Refining a nanobody against an archaeal ATP-binding cassette protein

The target was an ATP-binding cassette domain-containing protein from Acidianus infernus, possibly just one domain of it.

Target sequence: MLYYVPQKVSELTAYEFVLTARRPYVDFDYSKEDRKIALDALKEVGMLQFKDRLLTELSGGQLQKIYIARALASGANVLLFDEPTSNLDPKASSEVMRLLKRIGLYTNKAIIISIHGLTLAYRYSDIRTKNYGNRQD

Starting nanobody, numbered sequentially along the chain: QVQLQESGGGLVQAGGSLRLSCAASGSTFNIKVMGWYRQAPGKLRELVAAIFSSGITNYADSVKGRFTISRDNAKNTVYLQMNSLKAEDTAVYYCNAYKEYDGRGYEYWGQGTQVTVSS

Computed backbone of the complex, before any changes:
């Protein structure tokens, strides 16, 4: 399943927005498991403490982390991010990129990123056949 | 830095079970992910299972429903419970830890433990 991360601002809280990634799997209301998946995704991106914050109240870097959390909660196996660090300061950009790399290396998800027209891909099998020169630093 | 000590490998009959352990020691703060990888002869090393500090787990499709990864945070130890073992599970199993510090990511590897599943 392919999944795009839209660049939308809405009237939802961070938690509500991430939880919407589970909507294709529900008949009536979100299950305890769906809610746990959403909360765990927020925790992984470091945004659990902001779960009740409106999306419009988040910084650009925080909002980008919320989009990543929603993608994690979706269950999709391929995640496409188009310029995910554009308009972020260098510190926020570095945080987002480290997060995306970690997800790509340690899940079965393929993370495909466009940055300034260059395409980066993070998958365990692709990375493990290449030199890991920075791993021991 | 981080040292990883693996145990629990060995020879087992098809349909059997093994439990691998990986104890992390040293500078274990900021470990974000611990996991198990395996490599069979003539094949690339593949992710088997991972557990994130957040509690998220991930499994290769080939082991879902048969393998369970868990963590004992008090002991900095990760376990891989392997049930319903098959001949294709035969491989060297490596523990891995991913740590983030000072804006950089670092990977640490165990020495590997052999798992052999006989028919």
């Amino acid at each position: 399943m392919l999944y795009y991360v839209p660049q939308k601002v809405s009237e939802l809280t961070a938690y509500e927005f991430v939880l919407t990634a589970r909507r294709p799997y529900v008949d009536f209301d979100y299950s305890k498991e769906d809610r746990k998946i959403a909360l765990d995704a927020l925790k992984e991106v470091g945004m659990l403490q902001f779960k009740d914050r409106l999306l419009t109240e988040l910084s650009g870097g925080q909002l980008q982390k919320i989009y990543i959390a929603r993608a994690l909660a979706s269950g999709a196996n391929v995640l496409l991010f188009d310029e995910p660090t554009s308009n972020l300061d260098p510190k926020a950009s570095s945080e987002v990129m480290r997060l995306l790399k970690r997800i790509g290396l340690y899940t079965n998800k393929a993370i495909i990123i466009s940055i300034h027209g260059l395409t980066l891909a993070y998958r365990y099998s692709d990375i493990r056949t290449k030199n890991y020169g920075n791993r021991q630093d | 830095q981080v040292q990883l000590q693996e145990s629990g490998g060995g020879l087992v009959q098809a349909g059997g079970s093994l439990r691998l352990s990986c104890a992390a020691s040293g500078s274990t703060f900021n470990i974000k992910v611990m996991g198990w990888y395996r490599q069979a002869p003539g094949k690339l090393r593949e992710l088997v299972a991972a557990i994130f500090s957040s509690g998220i787990t991930n499994y290769a499709d080939s082991v879902k429903g048969r393998f369970t990864i868990s963590r004992d945070n008090a002991k900095n130890t990760v376990y891989l419970q392997m049930n319903s073992l098959k001949a294709e599970d035969t491989a060297v199993y490596y523990c891995n830890a991913y740590k983030e510090y000072d804006g950089r990511g670092y990977e640490y590897w165990g020495q590997g433990t052999q798992v052999t599943v006989s028919s």

All structures and binding changes here were computed, reflecting how a structure prediction model judged each mutant's interface, and none was measured.

We began with K32R in the nanobody's CDR1, I56L in CDR2 and E100N in CDR3. The starting design had no reliable pose, so the old residues had no known partners. This mutant was predicted to weaken binding. It could not be placed reliably either, leaving no contacts to explain the result, and the start remained the working design.

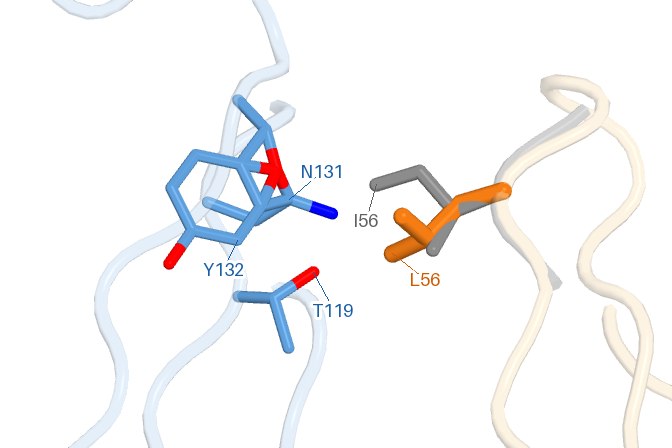
I56L near target T119, N131 and Y132, with the old binder laid onto the new pose; old side chains are gray, new ones orange and target residues blue. Each close-up shows one of several predicted models, with close polar atoms joined by dashes; only those that persist from model to model count as bonds in the text.

Next came G55D in CDR2, with R104K and G105S in CDR3, again at positions without known partners. These were predicted to strengthen binding greatly, and the mutant became the working design. A defined pose emerged, with D55 forming a salt bridge to target K43, S105 grazing target K101 and K104 making no lasting contact. The charge pair may have helped settle CDR2, though the three replacements were never separated.

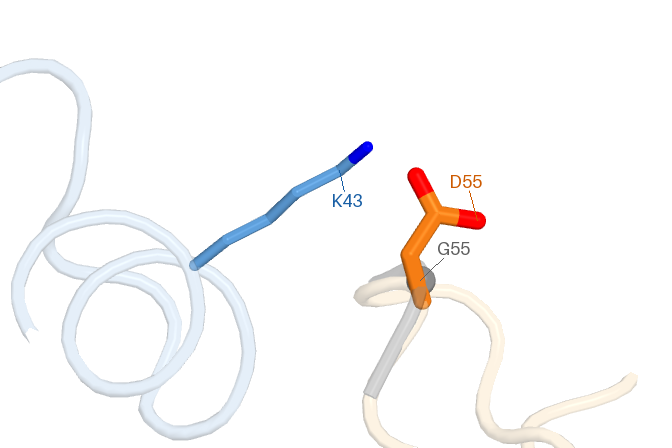
G55D beside target K43.

Staying in CDR2, take F52L and N58Q. The F52 ring lay against target E44, R102, Y106 and T107, while N58 touched target T107 and hydrogen-bonded to the backbone of N108. The pair was predicted to weaken binding sharply. The pose became unreliable, perhaps because leucine could not cover the same surface as a flat ring, or because glutamine was too long for its site.

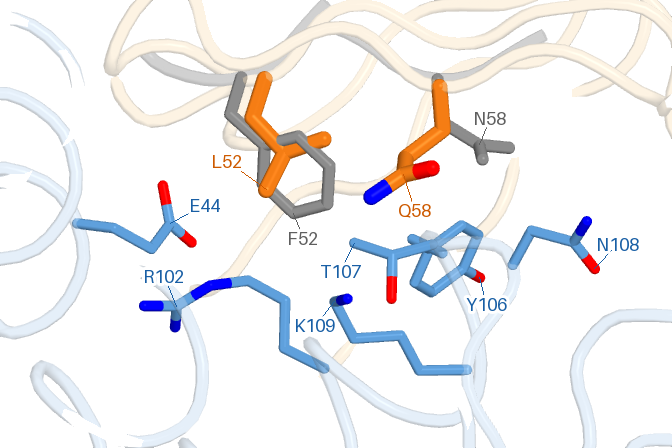
F52L and N58Q with target E44, R102, Y106, T107, N108 and K109.

Another mutant combined K32W and V33F in CDR1 with Y98V and E107Q in CDR3. K32, V33 and Y98 all leaned on target R102, the latter two also on target Y106, and E107 formed a salt bridge with target R128. Predicted binding weakened greatly. No credible pose survived, plausibly because the surface facing R102 had been heavily reshaped while the charge facing R128 was removed.

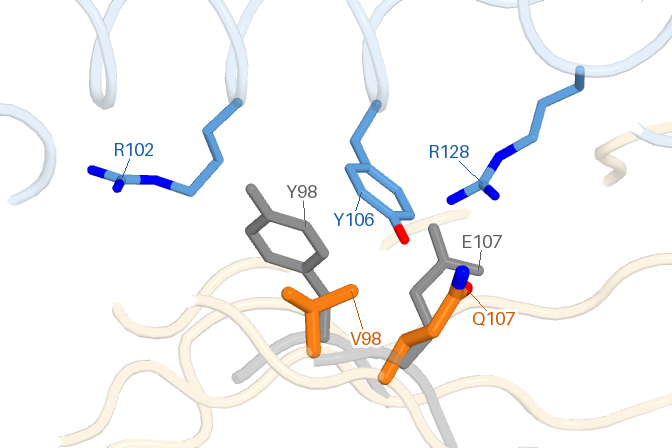
E107Q and Y98V, laid onto the earlier pose, with target R102, Y106 and R128.

Now consider S53Q, S54G, Y98L and G103R. S53 brushed target K43, S54 touched K43 and hydrogen-bonded to E44, Y98 rested on target R102 and Y106, and G103 grazed target R98. Together they were predicted to weaken binding. The pose shifted, with Q53 making no stable contact and G54 hydrogen-bonding to K43 through its backbone. L98 kept tyrosine's partners, and R103 reached target K91, S94 and R98. However, nanobody I56 moved from E44 to K43, and N58 lost its bond to target N108. The new contacts apparently did not repay the disturbance to CDR2.

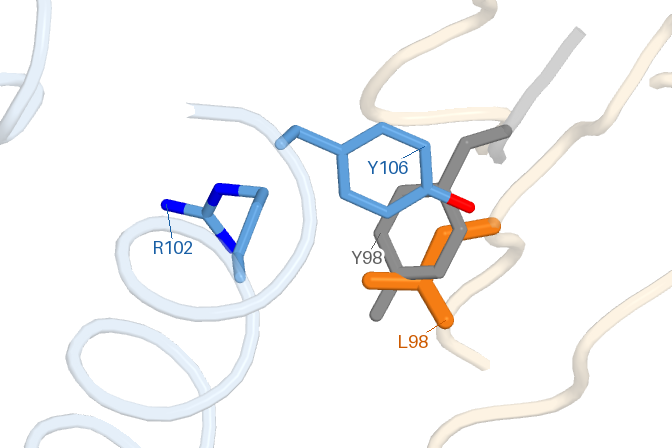
Y98L with target R102 and Y106.

S54G then returned alongside I56T, which changed a residue lying against target D40 and E44. Here binding was predicted to weaken severely. The model found no dependable pose. Losing both the serine's hydrogen bond and some of isoleucine's nonpolar surface probably loosened the hold on this target helix.

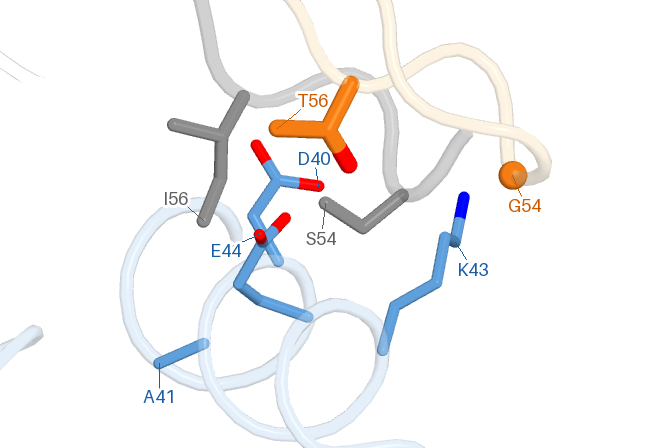
I56T and S54G with target D40, A41, K43 and E44.

The following mutant carried S53N and N58S, changing the residue that brushed target K43 and the one that met target T107 and N108. It was predicted to strengthen binding and became the working design. N53 still only skimmed K43, and S58 kept T107 but gave up the hydrogen bond to N108. These contacts do not explain the gain, although a smaller residue at 58 may have fitted more easily.

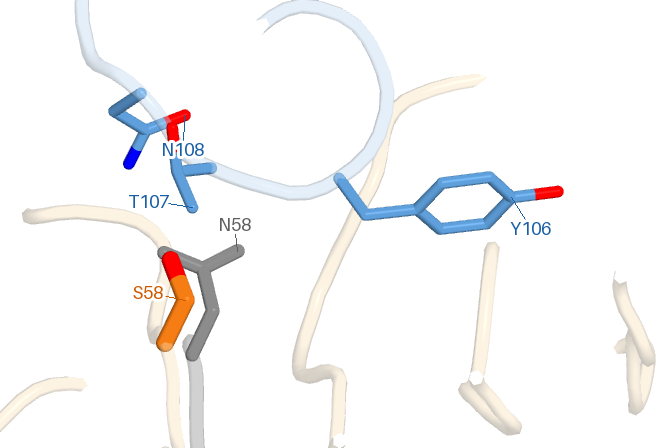
N58S with target Y106, T107 and N108.

On that background came I56F, Y59R, D102G and E107N. I56 lay against target D40 and E44, the Y59 backbone bonded to target N108, D102 had no regular partner, and E107 now paired with target R135. The prediction was for stronger binding, so all four were carried forward. F56 rested on target D40, A41 and L72, a partly nonpolar patch suited to a ring. N107 traded the salt bridge for a hydrogen bond to target Y106 and contact with I127 and Q136. R59 kept the backbone bond, and G102 stayed free.

Elsewhere, nanobody R45 reached target T129, S58 bonded to the backbone of target Y106, and E100 settled against target R102, while G103 lost a bond to target R98. A closer overall fit seems likely, with no single replacement demonstrably responsible.

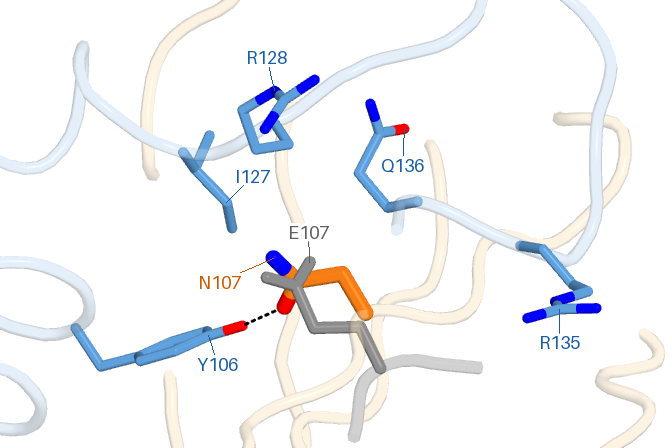
E107N with target Y106, I127, R128, R135 and Q136.

We turned to V33A, A50I and Y106H. V33 touched target R102 and Y106, and A50 also touched that tyrosine. The nanobody's own Y106 had no consistent partner. This combination was predicted to weaken binding greatly. The pose was no longer trustworthy, and shrinking one neighbour of the target tyrosine while enlarging another may have spoiled its pocket.

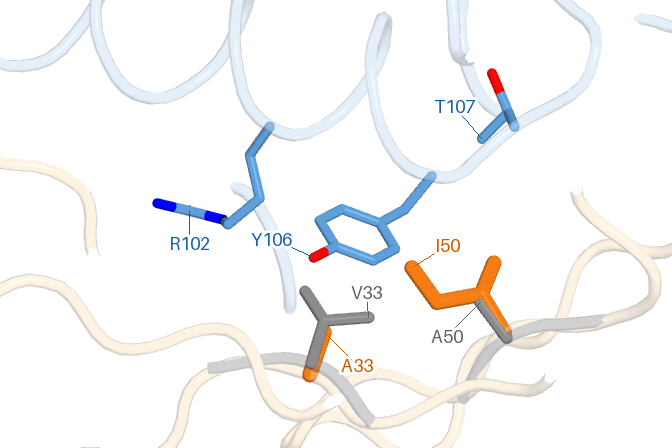
A50I and V33A, laid onto the earlier pose, with target R102, Y106 and T107.

The next mutant brought F52S, Y98V and Y106N. F52 still spanned target E44, R102, Y106 and T107, Y98 covered target R102, L105 and Y106, and nanobody Y106 was unengaged. Much weaker binding was predicted. Without a reliable pose, we can only infer that two small side chains could not replace the rings flanking target R102 and Y106.

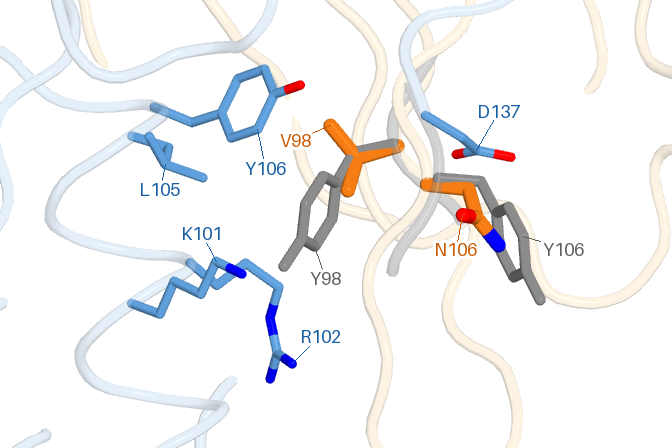
Y98V and Y106N, laid onto the earlier pose, with target K101, R102, L105, Y106 and D137.

What about F52I, S54N, F56L and Y106R? These changed the CDR2 residues holding target E44, K43 and the patch around L72, plus the nanobody's free tyrosine. They were predicted to weaken binding drastically. The nanobody took a different pose, with I52 on target V78, A110 and R123, L56 on V78, and neither N54 nor R106 engaged. CDR2 presumably no longer matched its former site.

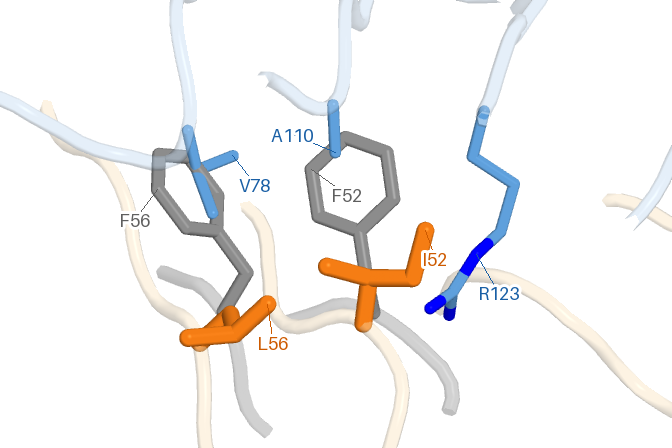
F52I and F56L with target V78, A110 and R123, the old binder laid onto the new pose.

Within CDR3, Y98L and E100D altered the ring over target R102, L105 and Y106 and the glutamate that touched target R98 and formed a salt bridge with R102. Binding was predicted to weaken. D100 formed salt bridges with both arginines, and G103 regained its bond to target R98, but L98 lost L105. Nanobody S105 also lost a hydrogen bond to target K101, Y108 left target N134, and K32 sat close to the like-charged R102. Extra charge pairing evidently did not offset these costs.

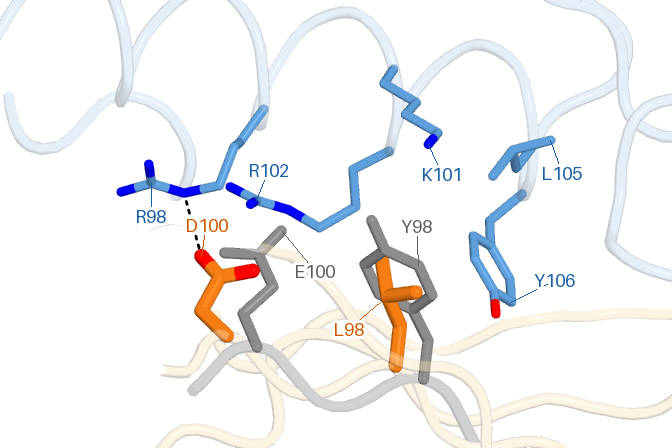
Y98L and E100D with target R98, K101, R102, L105 and Y106.

F52N, Y98M and Y106K revisited the two rings around target R102 and Y106, along with the nanobody's unengaged tyrosine. This mutant was predicted to bind far more weakly. It had no convincing pose, suggesting that a polar amide and a flexible methionine together made poor substitutes for flat aromatic surfaces.

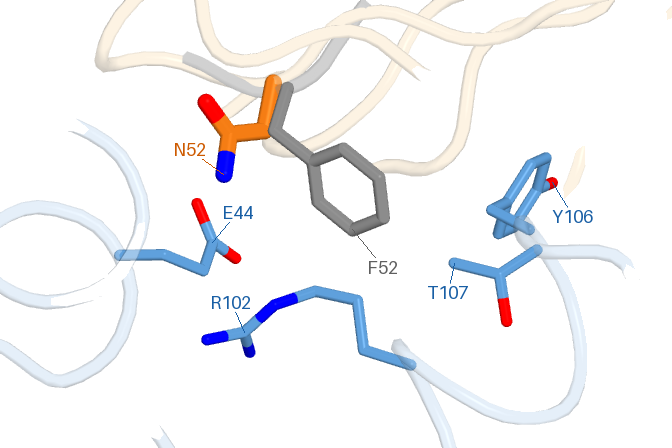
F52N, laid onto the earlier pose, with target E44, R102, Y106 and T107.

F52V and E100N approached target R102 from two sides, changing the ring that lay against it and the acid that paired with it. The pair was predicted to weaken binding steeply. The pose dissolved, probably because valine offered less surface and asparagine no negative charge.

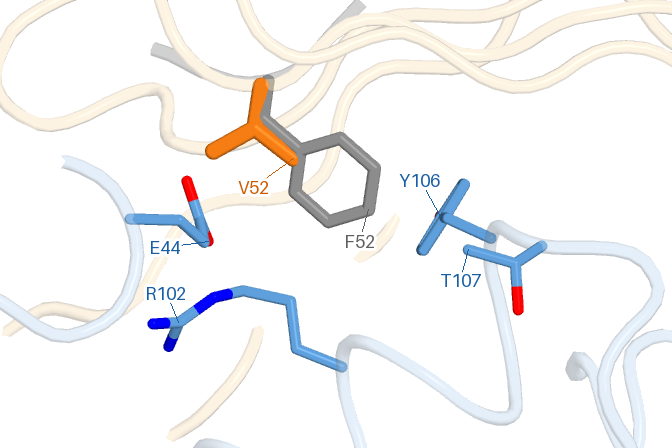
F52V, laid onto the earlier pose, with target E44, R102, Y106 and T107.

Then came S54M, S58T, N96G and Y106L. S54 hydrogen-bonded to target E44, S58 to the backbone of target Y106, and N96 to that same tyrosine, while nanobody Y106 remained free. A large weakening of binding was predicted. The model could not place this mutant with confidence. Methionine and glycine lack side-chain groups for those hydrogen bonds, and threonine's extra methyl may have crowded position 58.

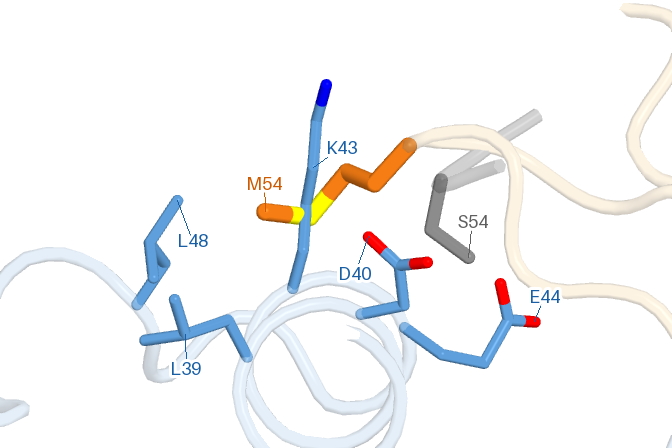
S54M, laid onto the earlier pose, with target L39, D40, K43, E44 and L48.

Another set was V33H, N107R and Y108H. V33 touched target R102 and Y106, N107 bonded to target Y106 beside I127 and Q136, and Y108 rested on target N134. These replacements were predicted to weaken binding greatly. No reliable pose remained. Histidine may have been too bulky at 33, and arginine would have brought positive charge near target R128 and R135.

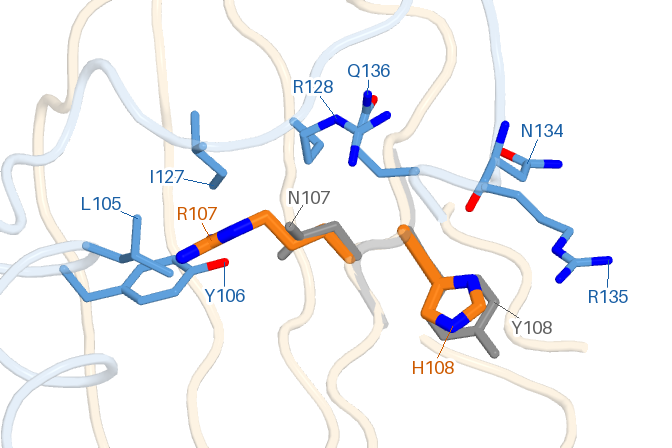
N107R and Y108H, laid onto the earlier pose, with target L105, Y106, I127, R128, N134, R135 and Q136.

The best design overall therefore carried S53N, G55D, I56F, N58S, Y59R, D102G, R104K, G105S and E107N. It had a confidently modelled interface and was predicted to bind far more strongly than the start.

Final sequence: QVQLQESGGGLVQAGGSLRLSCAASGSTFNIKVMGWYRQAPGKLRELVAAIFNSDFTSRADSVKGRFTISRDNAKNTVYLQMNSLKAEDTAVYYCNAYKEYGGKSYNYWGQGTQVTVSS

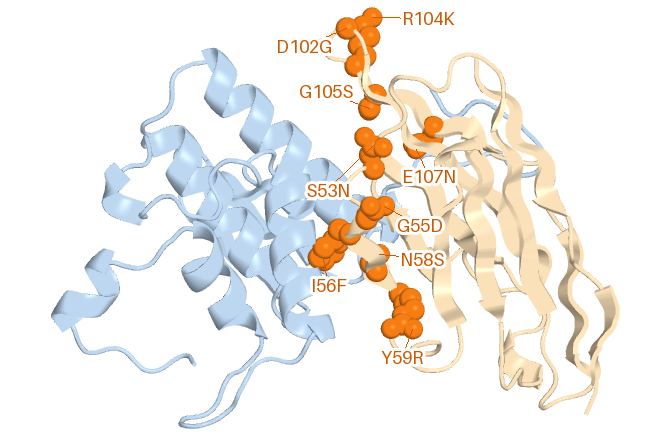
The whole final complex, with the target pale blue, the nanobody pale orange and side chains differing from the start as orange spheres.

So what did this target want? Replacements always came in groups, so each preference is an inference. Above all, the predictions favored enclosing target Y106 and R102, using aromatic F52 and Y98, compact V33 and A50, hydrogen bonds from S58, N96 and N107, and an acid at 100 for the arginine. Framework Y37 and L47 completed the tyrosine's surroundings, while R45 and W109 extended the contact to target T129.

Along the target helix from D40 to E44, they favored a small hydrogen-bonding serine at 54 and a ring at 56 that also reached L72. D55 arrived with the first defined pose, but its salt bridge was not among the final contacts. The predictions argued against removing the rings at 52 or 98, resizing 33 or 50, enlarging 58, or stripping the hydrogen-bonding groups around target E44 and Y106.